Student: The target is diphthamide biosynthesis protein 3 from flowering plants: MQGNYLASKNLKSARDQMSYDDVEIEDMEWNEKLQAFTYPCPCGDLFQITKKELRLGEEIARCPSCSLYITVIYNTEDFADSNRKNKNIEPPKRQPVAVT

The starting nanobody, numbered sequentially along its chain, is: QVQLVESGGGLVQPGGSLRLSCAASGFTFSDYAMTWVRQAPGKGPEWIAVINKGGRIFRTDSTKGRFTISRDNAKNTLYLQMTSLKPEDTALYYCAKHSRGKKAGFYRGPGTQVTVSS

Backbone model:
């Protein structure tokens, strides 16, 4: 019923106390050249989590310039290689972009 | 609507202490990580301490051991306790909040001046 997504959210709740913030992947911005979702860091750089990392079930997006990191909330089945329904779609059909 | 207002700055001698406050309104304070940032004359902004919504603290190396960030969610207030102040700590200090969502970035207050000088 509520598969890995809800179980992952429960585990991320325990990890909330460790990261800078918990961020829904839908609120992150996809960068095609990096093949990664990005999100602003207080240091002025971007937290990043790559598509490769997401396929492996990674949940931590790290800043390349400082020690901060965020916990990314997403449905792990959306990126699993064994479930290759739409390879060109990041999270469920929506680009993670802010509306201007 | 989001409002962040810093206070507690001033002139202090080297070795002195100050406690900065950041009063927050217009958002659910307890849901957000909060950050103290400083900007010294002629320099870019530098985050110095972060406290996440669960109370975990992150510090830059330059503030380790001298500056302590804390929060009081009941009062919607963020604090920075500064001790052993040095002239190089002279800067405008302001708090910041992640905007999240649309055009993600940071809301910041106008800041409070800290001047460390004999």
């Amino acid at each position: 019923m509520q598969g890995n997504y809800l179980a992952s959210k429960n585990l991320k709740s325990a990890r909330d106390q460790m990261s800078y913030d918990d961020v829904e992947i839908e609120d992150m911005e996809w960068n095609e050249k990096l093949q990664a979702f990005t999100y602003p860091c207080p240091c002025g750089d971007l937290f990043q989590i790559t598509k490769k990392e997401l396929r492996l079930g990674e949940e931590i997006a790290r800043c390349p310039s400082c020690s901060l990191y965020i916990t990314v909330i997403y449905n792990t089945e959306d990126f699993a290689d064994s479930n290759r329904k739409n390879k060109n779609i990041e999270p469920p059909k929506r680009q993670p972009v802010a509306v201007t | 609507q989001v409002q962040l207002v810093e206070s507690g700055g001033g002139l202090v001698q080297p070795g002195g202490s100050l406690r900065l406050s950041c009063a927050a309104s217009g958002f659910t304070f307890s849901d957000y990580a909060m950050t103290w940032v400083r900007q010294a004359p002629g320099k870019g902004p530098e985050w110095i301490a972060v406290i996440n919504k669960g109370g975990r603290i992150f510090r830059t190396d330059s503030t380790k051991g001298r500056f302590t960030i804390s929060r009081d969610n009941a009062k919607n207030t963020l604090y920075l306790q500064m001790t052993s102040l040095k002239p190089e700590d002279t800067a405008l200090y302001y708090c910041a909040k992640h905007s999240r969502g649309k055009k993600a970035g940071f809301y910041r207050g106008p800041g409070t001046q800290v001047t460390v000088s004999s």

How does it sit?

Tutor: The binder's Ala33, Val50, Asn52, Phe58 and His98 surround target Tyr20. Framework Trp47 meets target Cys43, Cys66 and Leu68, while the CDR3 loop covers target Pro40 through Pro42. Every structure and binding outcome here is computed rather than measured.

Student: What does Arg56→Tyr/Phe58→Ile/His98→Asn do for the binder? In CDR2, Arg56 hydrogen-bonds to target Met18 and Tyr69, and Phe58 touches Ser19, Tyr20 and Leu68. In CDR3, His98 contacts target Tyr20, Tyr39 and Pro40.

Tutor: It gives a better predicted binder, and these edits carry forward. Tyr56 rests against target Met18, Ile58 keeps only Leu68, and Asn98 hydrogen-bonds to Tyr39. Less bulk around Tyr20 may help, though no edit is isolated.

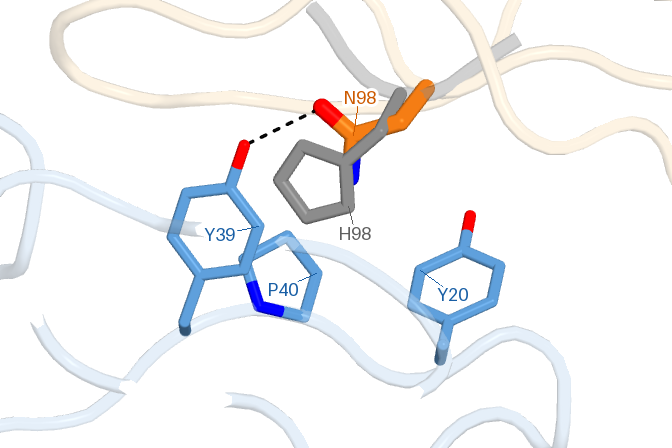
His98→Asn beside target Tyr20, Tyr39 and Pro40, with the old side chain gray, the new orange and target residues blue. In every panel, a dashed line is a polar contact in that particular model; the text counts only contacts that most of the models share.

Student: And Tyr56→Lys/Asn98→Gly/Gly105→Asp? These residues meet target Met18, Tyr39 and, faintly, Pro40, respectively.

Tutor: That is a far poorer predicted binder, with no reliable placement on the target. Losing the aromatic contact and Asn98's hydrogen bond may contribute.

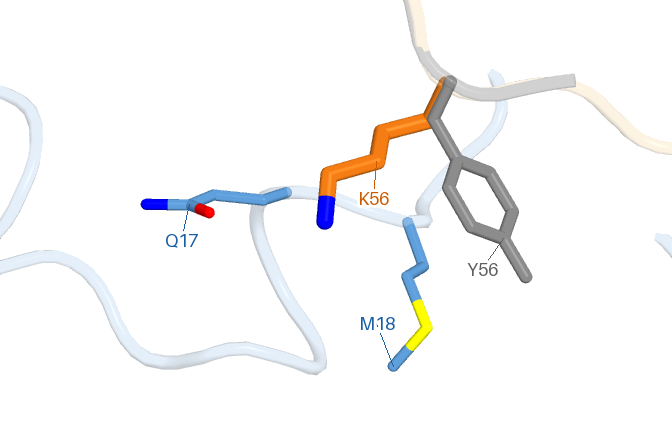
Tyr56→Lys near target Gln17 and Met18, overlaid on the earlier pose.

Student: What about Phe29→Ile/Gly101→Arg/Lys103→Gly/Phe106→Met? Phe29 and Lys103 lack steady contacts, Gly101 grazes target Asp27, and Phe106 covers target Pro40, Cys41 and Pro42.

Tutor: This better predicted binder becomes the best design so far. Met106 keeps both prolines, Arg101 and Gly103 brush target Asp27 and Glu29, and Ile29 stays unengaged. Binder Lys102 now reaches target Met28 and Glu29, suggesting that CDR3 settles differently.

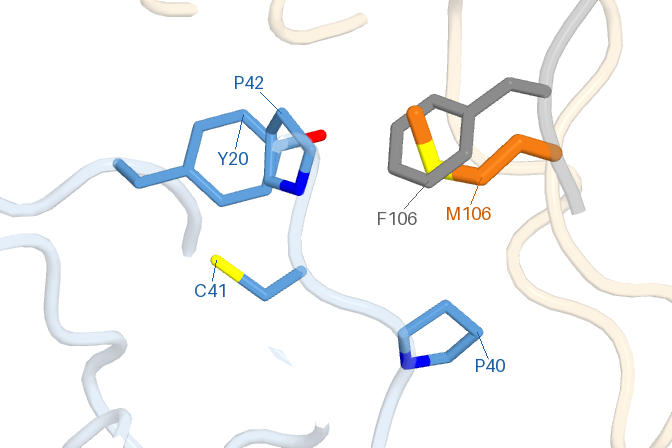
Phe106→Met with target Tyr20, Pro40, Cys41 and Pro42.

Student: How does Ala33→Pro/Ile58→Phe/Asn98→Met fare? Ala33, in CDR1, touches target Tyr20 and Asp21; Ile58 meets Leu68; Asn98 engages Tyr20 and Tyr39.

Tutor: It is a much poorer predicted binder. Phe58 touches more of the target, but Met98 loses the hydrogen bond to Tyr20, and Met106 leaves the target's prolines. Added bulk may displace CDR3.

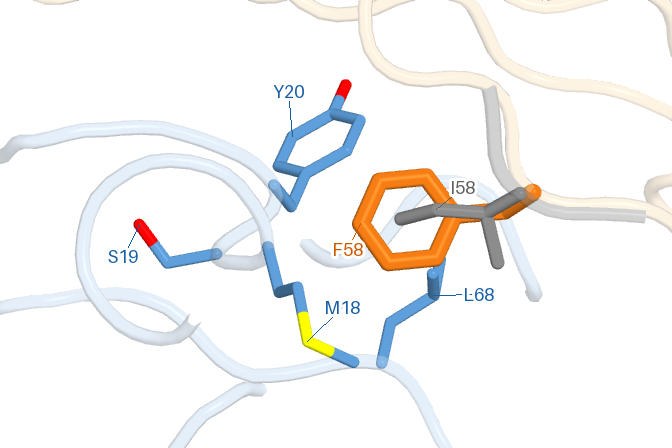
Ile58→Phe with target Met18, Ser19, Tyr20 and Leu68.

Student: And Ile58→Val/Arg101→Lys/Gly105→Ala? Ile58 contacts target Leu68, while the others skim Asp27 and Pro40.

Tutor: The result is a poorer predicted binder. Val58 and Lys101 keep those contacts, but Ala105 loses Pro40, and Asn98 no longer lies against target Tyr39. Even conservative edits may shift the fit.

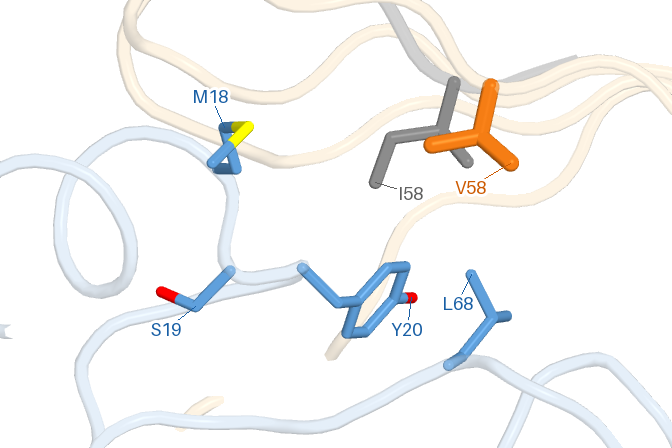
Ile58→Val with target Met18, Ser19, Tyr20 and Leu68.

Student: What of Ala33→Asn/Lys53→Tyr/Arg100→Asn/Lys102→Asp? Ala33 adjoins target Tyr20, Lys53 and Arg100 form salt bridges with target Asp22 and Asp21, and Lys102 touches Met28 and Glu29.

Tutor: A far poorer predicted binder results, its position uncertain. Removing so much positive charge beside an acidic surface could be responsible, as could crowding at position 33.

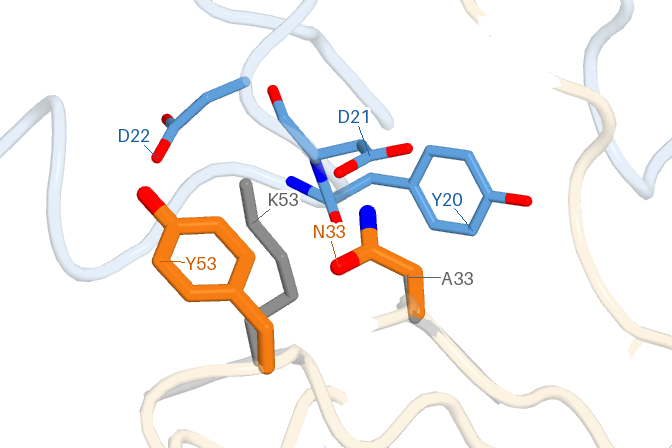
Ala33→Asn/Lys53→Tyr near target Tyr20, Asp21 and Asp22, overlaid on the earlier pose.

Student: And Ala33→Met/Asn52→His/Lys53→Arg? Ala33 and Lys53 have those same partners, and Asn52 hydrogen-bonds to the target backbone at Gln17 and Ser19.

Tutor: This is a much poorer predicted binder, without a dependable pose. Each side chain grows, perhaps too much for a close approach to the target backbone.

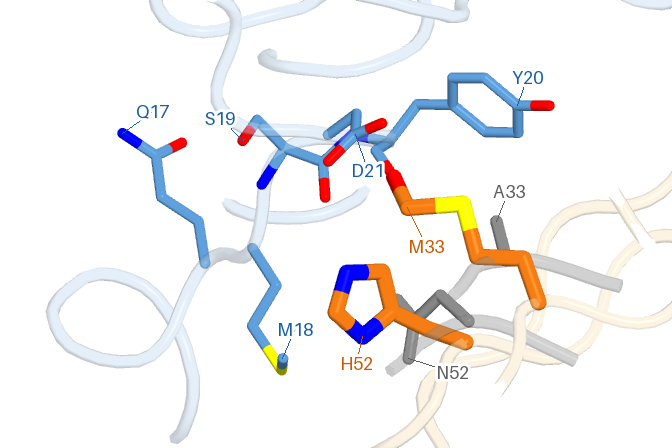
Asn52→His/Ala33→Met with target Gln17 through Asp21.

Student: How about Tyr56→Leu/Asn98→Tyr/Arg100→Gly? Tyr56 touches target Met18, Asn98 meets Tyr20 and Tyr39, and Arg100 pairs with Asp21.

Tutor: It too is a far poorer predicted binder, and its contacts cannot be trusted. Another ring may not fit beside the target's tyrosines.

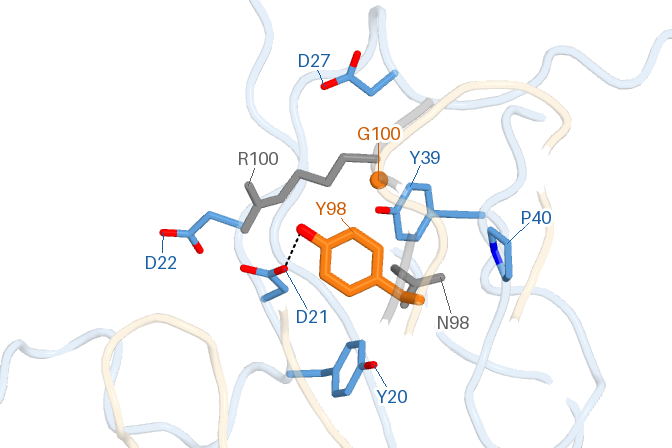
Asn98→Tyr/Arg100→Gly with target residues including Tyr20, Asp21 and Tyr39.

Student: What does Ala33→Ser do alone, where alanine touches target Tyr20 and Asp21?

Tutor: Predicted binding is about the same, so alanine stays. Serine adds a hydrogen bond to Tyr20's backbone while Met106 loses target Pro40, possibly an even trade.

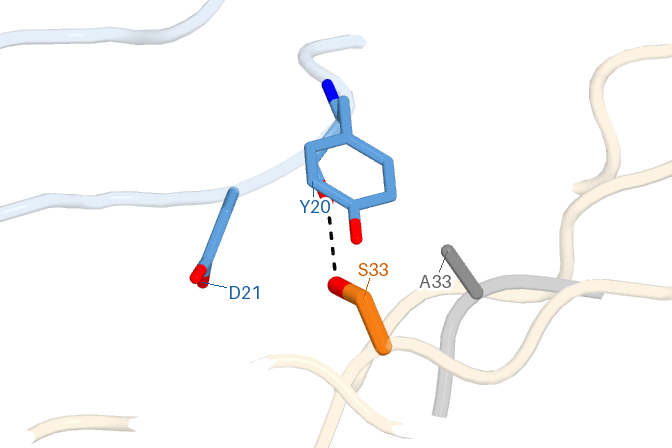
Ala33→Ser with target Tyr20 and Asp21.

Student: And Arg100→Asp, where arginine forms the salt bridge with target Asp21?

Tutor: That makes a better predicted binder, now the best design so far. Asp100 has no lasting target contact, but binder Lys53 takes over Asp21, and Lys102 gains Asp27 and a hydrogen bond to Glu26's backbone. The benefit seems indirect: replacing arginine may let the lysines sit more favorably.

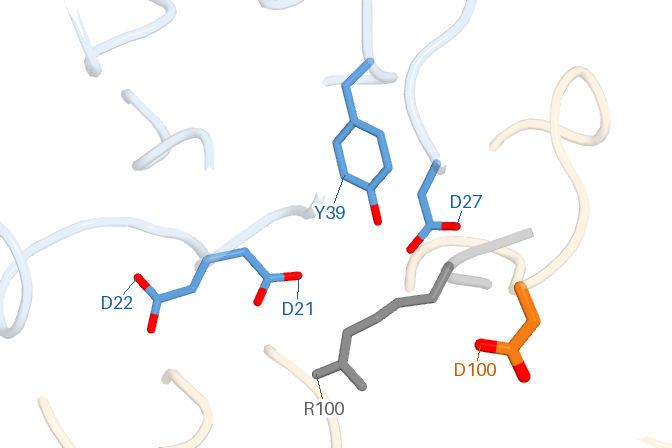
Arg100→Asp with target Asp21, Asp22, Asp27 and Tyr39.

Student: What about Gly103→Ser? Glycine only brushes target Glu29.

Tutor: The design is a poorer predicted binder. Serine also brushes Glu29, but binder Asn98 exchanges its Tyr20, Tyr39 and Pro40 interactions for a hydrogen bond to Asp21. Glycine's flexibility may permit a loop shape that side chains disfavor.

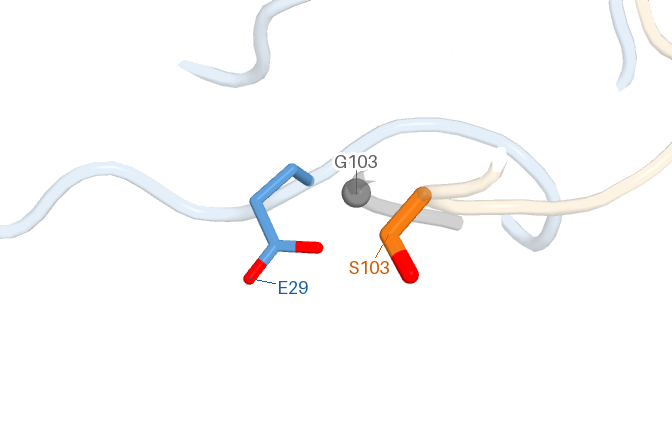
Gly103→Ser with target Glu29.

Student: And Ala33→Tyr/Ile58→Val/Gly105→His? Ala33 meets target Tyr20 and Asp21, Ile58 touches Leu68, and Gly105 grazes Pro40.

Tutor: Together they give a far poorer predicted binder with no clear pose. Rings replacing tiny residues probably crowd the interface.

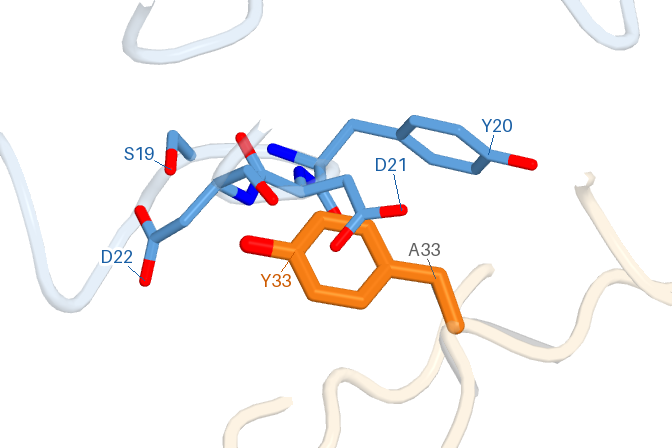
Ala33→Tyr near target Ser19 through Asp22, overlaid on the earlier pose.

Student: How does Val50→Ile/Asn98→His/Lys102→Gly do? Val50 touches target Tyr20, Asn98 links Tyr20, Tyr39 and Pro40, and Lys102 holds Glu26 through Met28.

Tutor: It is a much poorer predicted binder and cannot be placed reliably. Crowding Tyr20 and losing lysine's reach are both plausible causes.

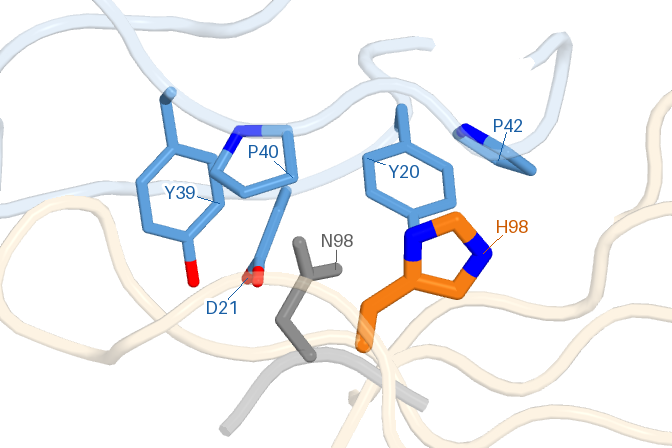
Asn98→His near target Tyr20, Tyr39 and Pro40, overlaid on the earlier pose.

Student: And Thr35→Met? This CDR1 threonine rests against target Pro42.

Tutor: That edit alone yields a far poorer predicted binder. Methionine keeps Pro42 and adds target Tyr20, but Asn98 loses its hold on Tyr39 and Pro40, and Lys102 its bond to Glu26. The longer side chain may push CDR3 aside.

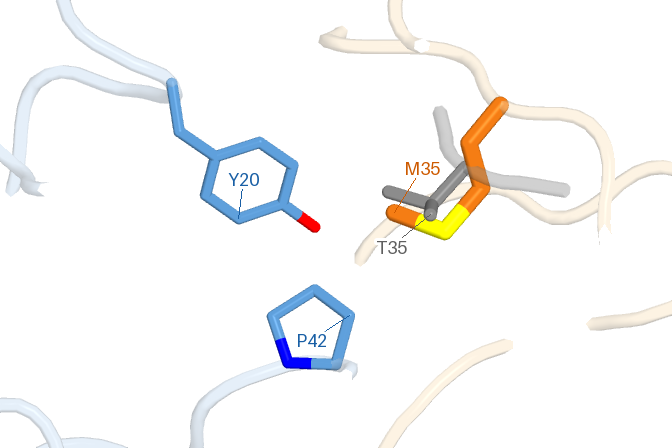
Thr35→Met with target Tyr20 and Pro42.

Student: What about Met106→Phe, where methionine lies across target Pro40 and Pro42?

Tutor: Restoring phenylalanine gives a poorer predicted binder. It adds target Cys41, while Asn98 loses its bond to Pro40's backbone and gains others to Asp21 and Tyr39. Flexible methionine may accommodate that neighbor better than a rigid ring.

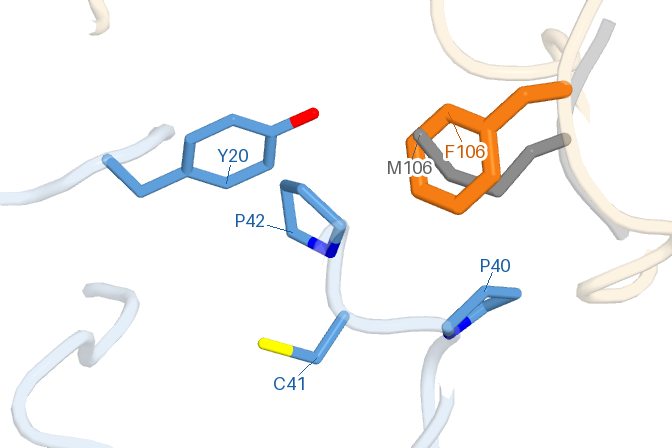
Met106→Phe with target Tyr20, Pro40, Cys41 and Pro42.

Student: And Tyr56→Lys/Ile58→Phe/Gly103→His? Their respective target partners are Met18, Leu68 and, marginally, Glu29.

Tutor: This is a much poorer predicted binder. Lys56 bonds to Met18's backbone and Phe58 adds Ser19 and Tyr20, but Lys53 loses its salt bridge and Asn98 its Tyr39 and Pro40 contacts. Local gains seem to cost interactions elsewhere.

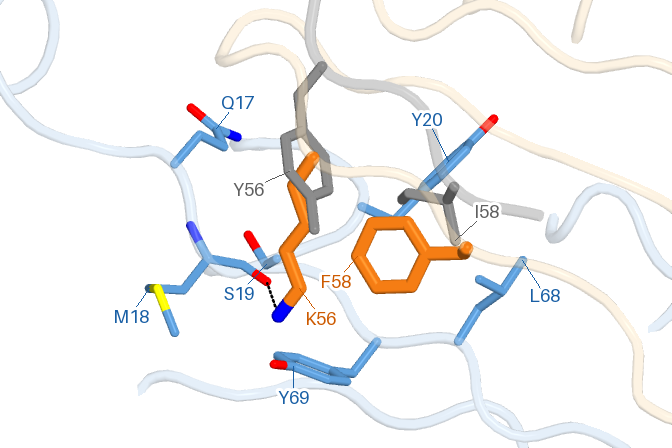
Ile58→Phe/Tyr56→Lys with target Gln17 through Tyr20, Leu68 and Tyr69.

Student: What of Tyr56→Arg/Ile58→Phe/Asn98→Arg/Met106→Phe? On the target, Tyr56 meets Met18, Ile58 meets Leu68, Asn98 links Tyr20, Tyr39 and Pro40, and Met106 covers the prolines.

Tutor: Again, a far poorer predicted binder. Arg98 forms a salt bridge with target Asp21 and both rings broaden their contacts, while Lys102 loses its Glu26 bond. These contacts do not readily explain so large a drop.

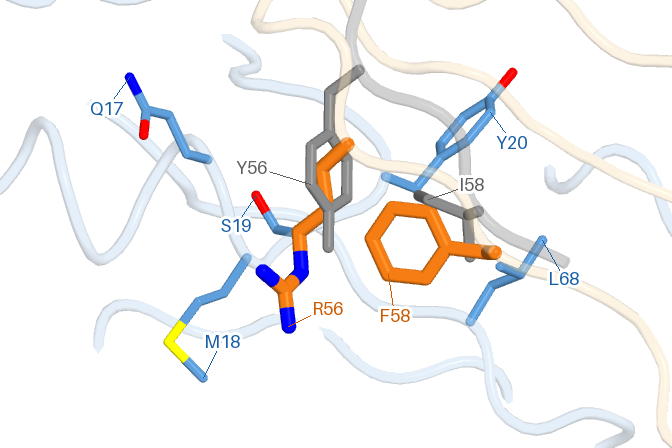
Ile58→Phe/Tyr56→Arg with target Gln17 through Tyr20 and Leu68.

Student: Which design is best overall?

Tutor: The one carrying Phe29→Ile/Arg56→Tyr/Phe58→Ile/His98→Asn/Arg100→Asp/Gly101→Arg/Lys103→Gly/Phe106→Met. It is a far better predicted binder than the start, with a confidently modelled interface.

Its sequence is: QVQLVESGGGLVQPGGSLRLSCAASGFTISDYAMTWVRQAPGKGPEWIAVINKGGYIIRTDSTKGRFTISRDNAKNTLYLQMTSLKPEDTALYYCAKNSDRKGAGMYRGPGTQVTVSS

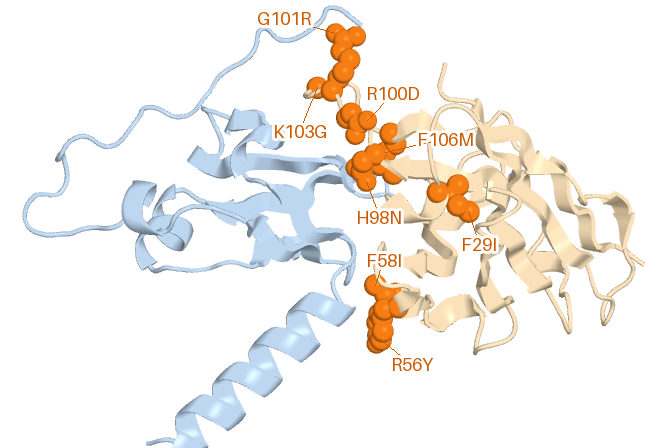
The final complex, with the target pale blue, the binder pale orange and side chains differing from the start as orange spheres.

Student: So what does this target want from a binder?

Tutor: The predictions favor compact side chains around target Tyr20 and Pro42: alanine or serine at binder position 33, Thr35, Val50, and a polar Asn98 bonding to Tyr20 and Pro40's backbone. They favor hydrophobic cover, with Tyr56 on target Met18, Ile58 on Leu68, Trp47 by Cys43 and Cys66, and Met106 over the prolines. Binder Asn52 bonds to the target backbone, while Lys53 and Lys102 face the acidic stretches around Asp21 and Asp27.

Single edits support Thr35, Asp100, Gly103 and Met106 over the alternatives compared directly; most other preferences rest on combined edits or contacts alone. The predictions argue against bulk at binder positions 33, 35 and 98, phenylalanine at 58 or 106, and arginine at 100, and against extra contacts that come at the expense of Asn98's arrangement.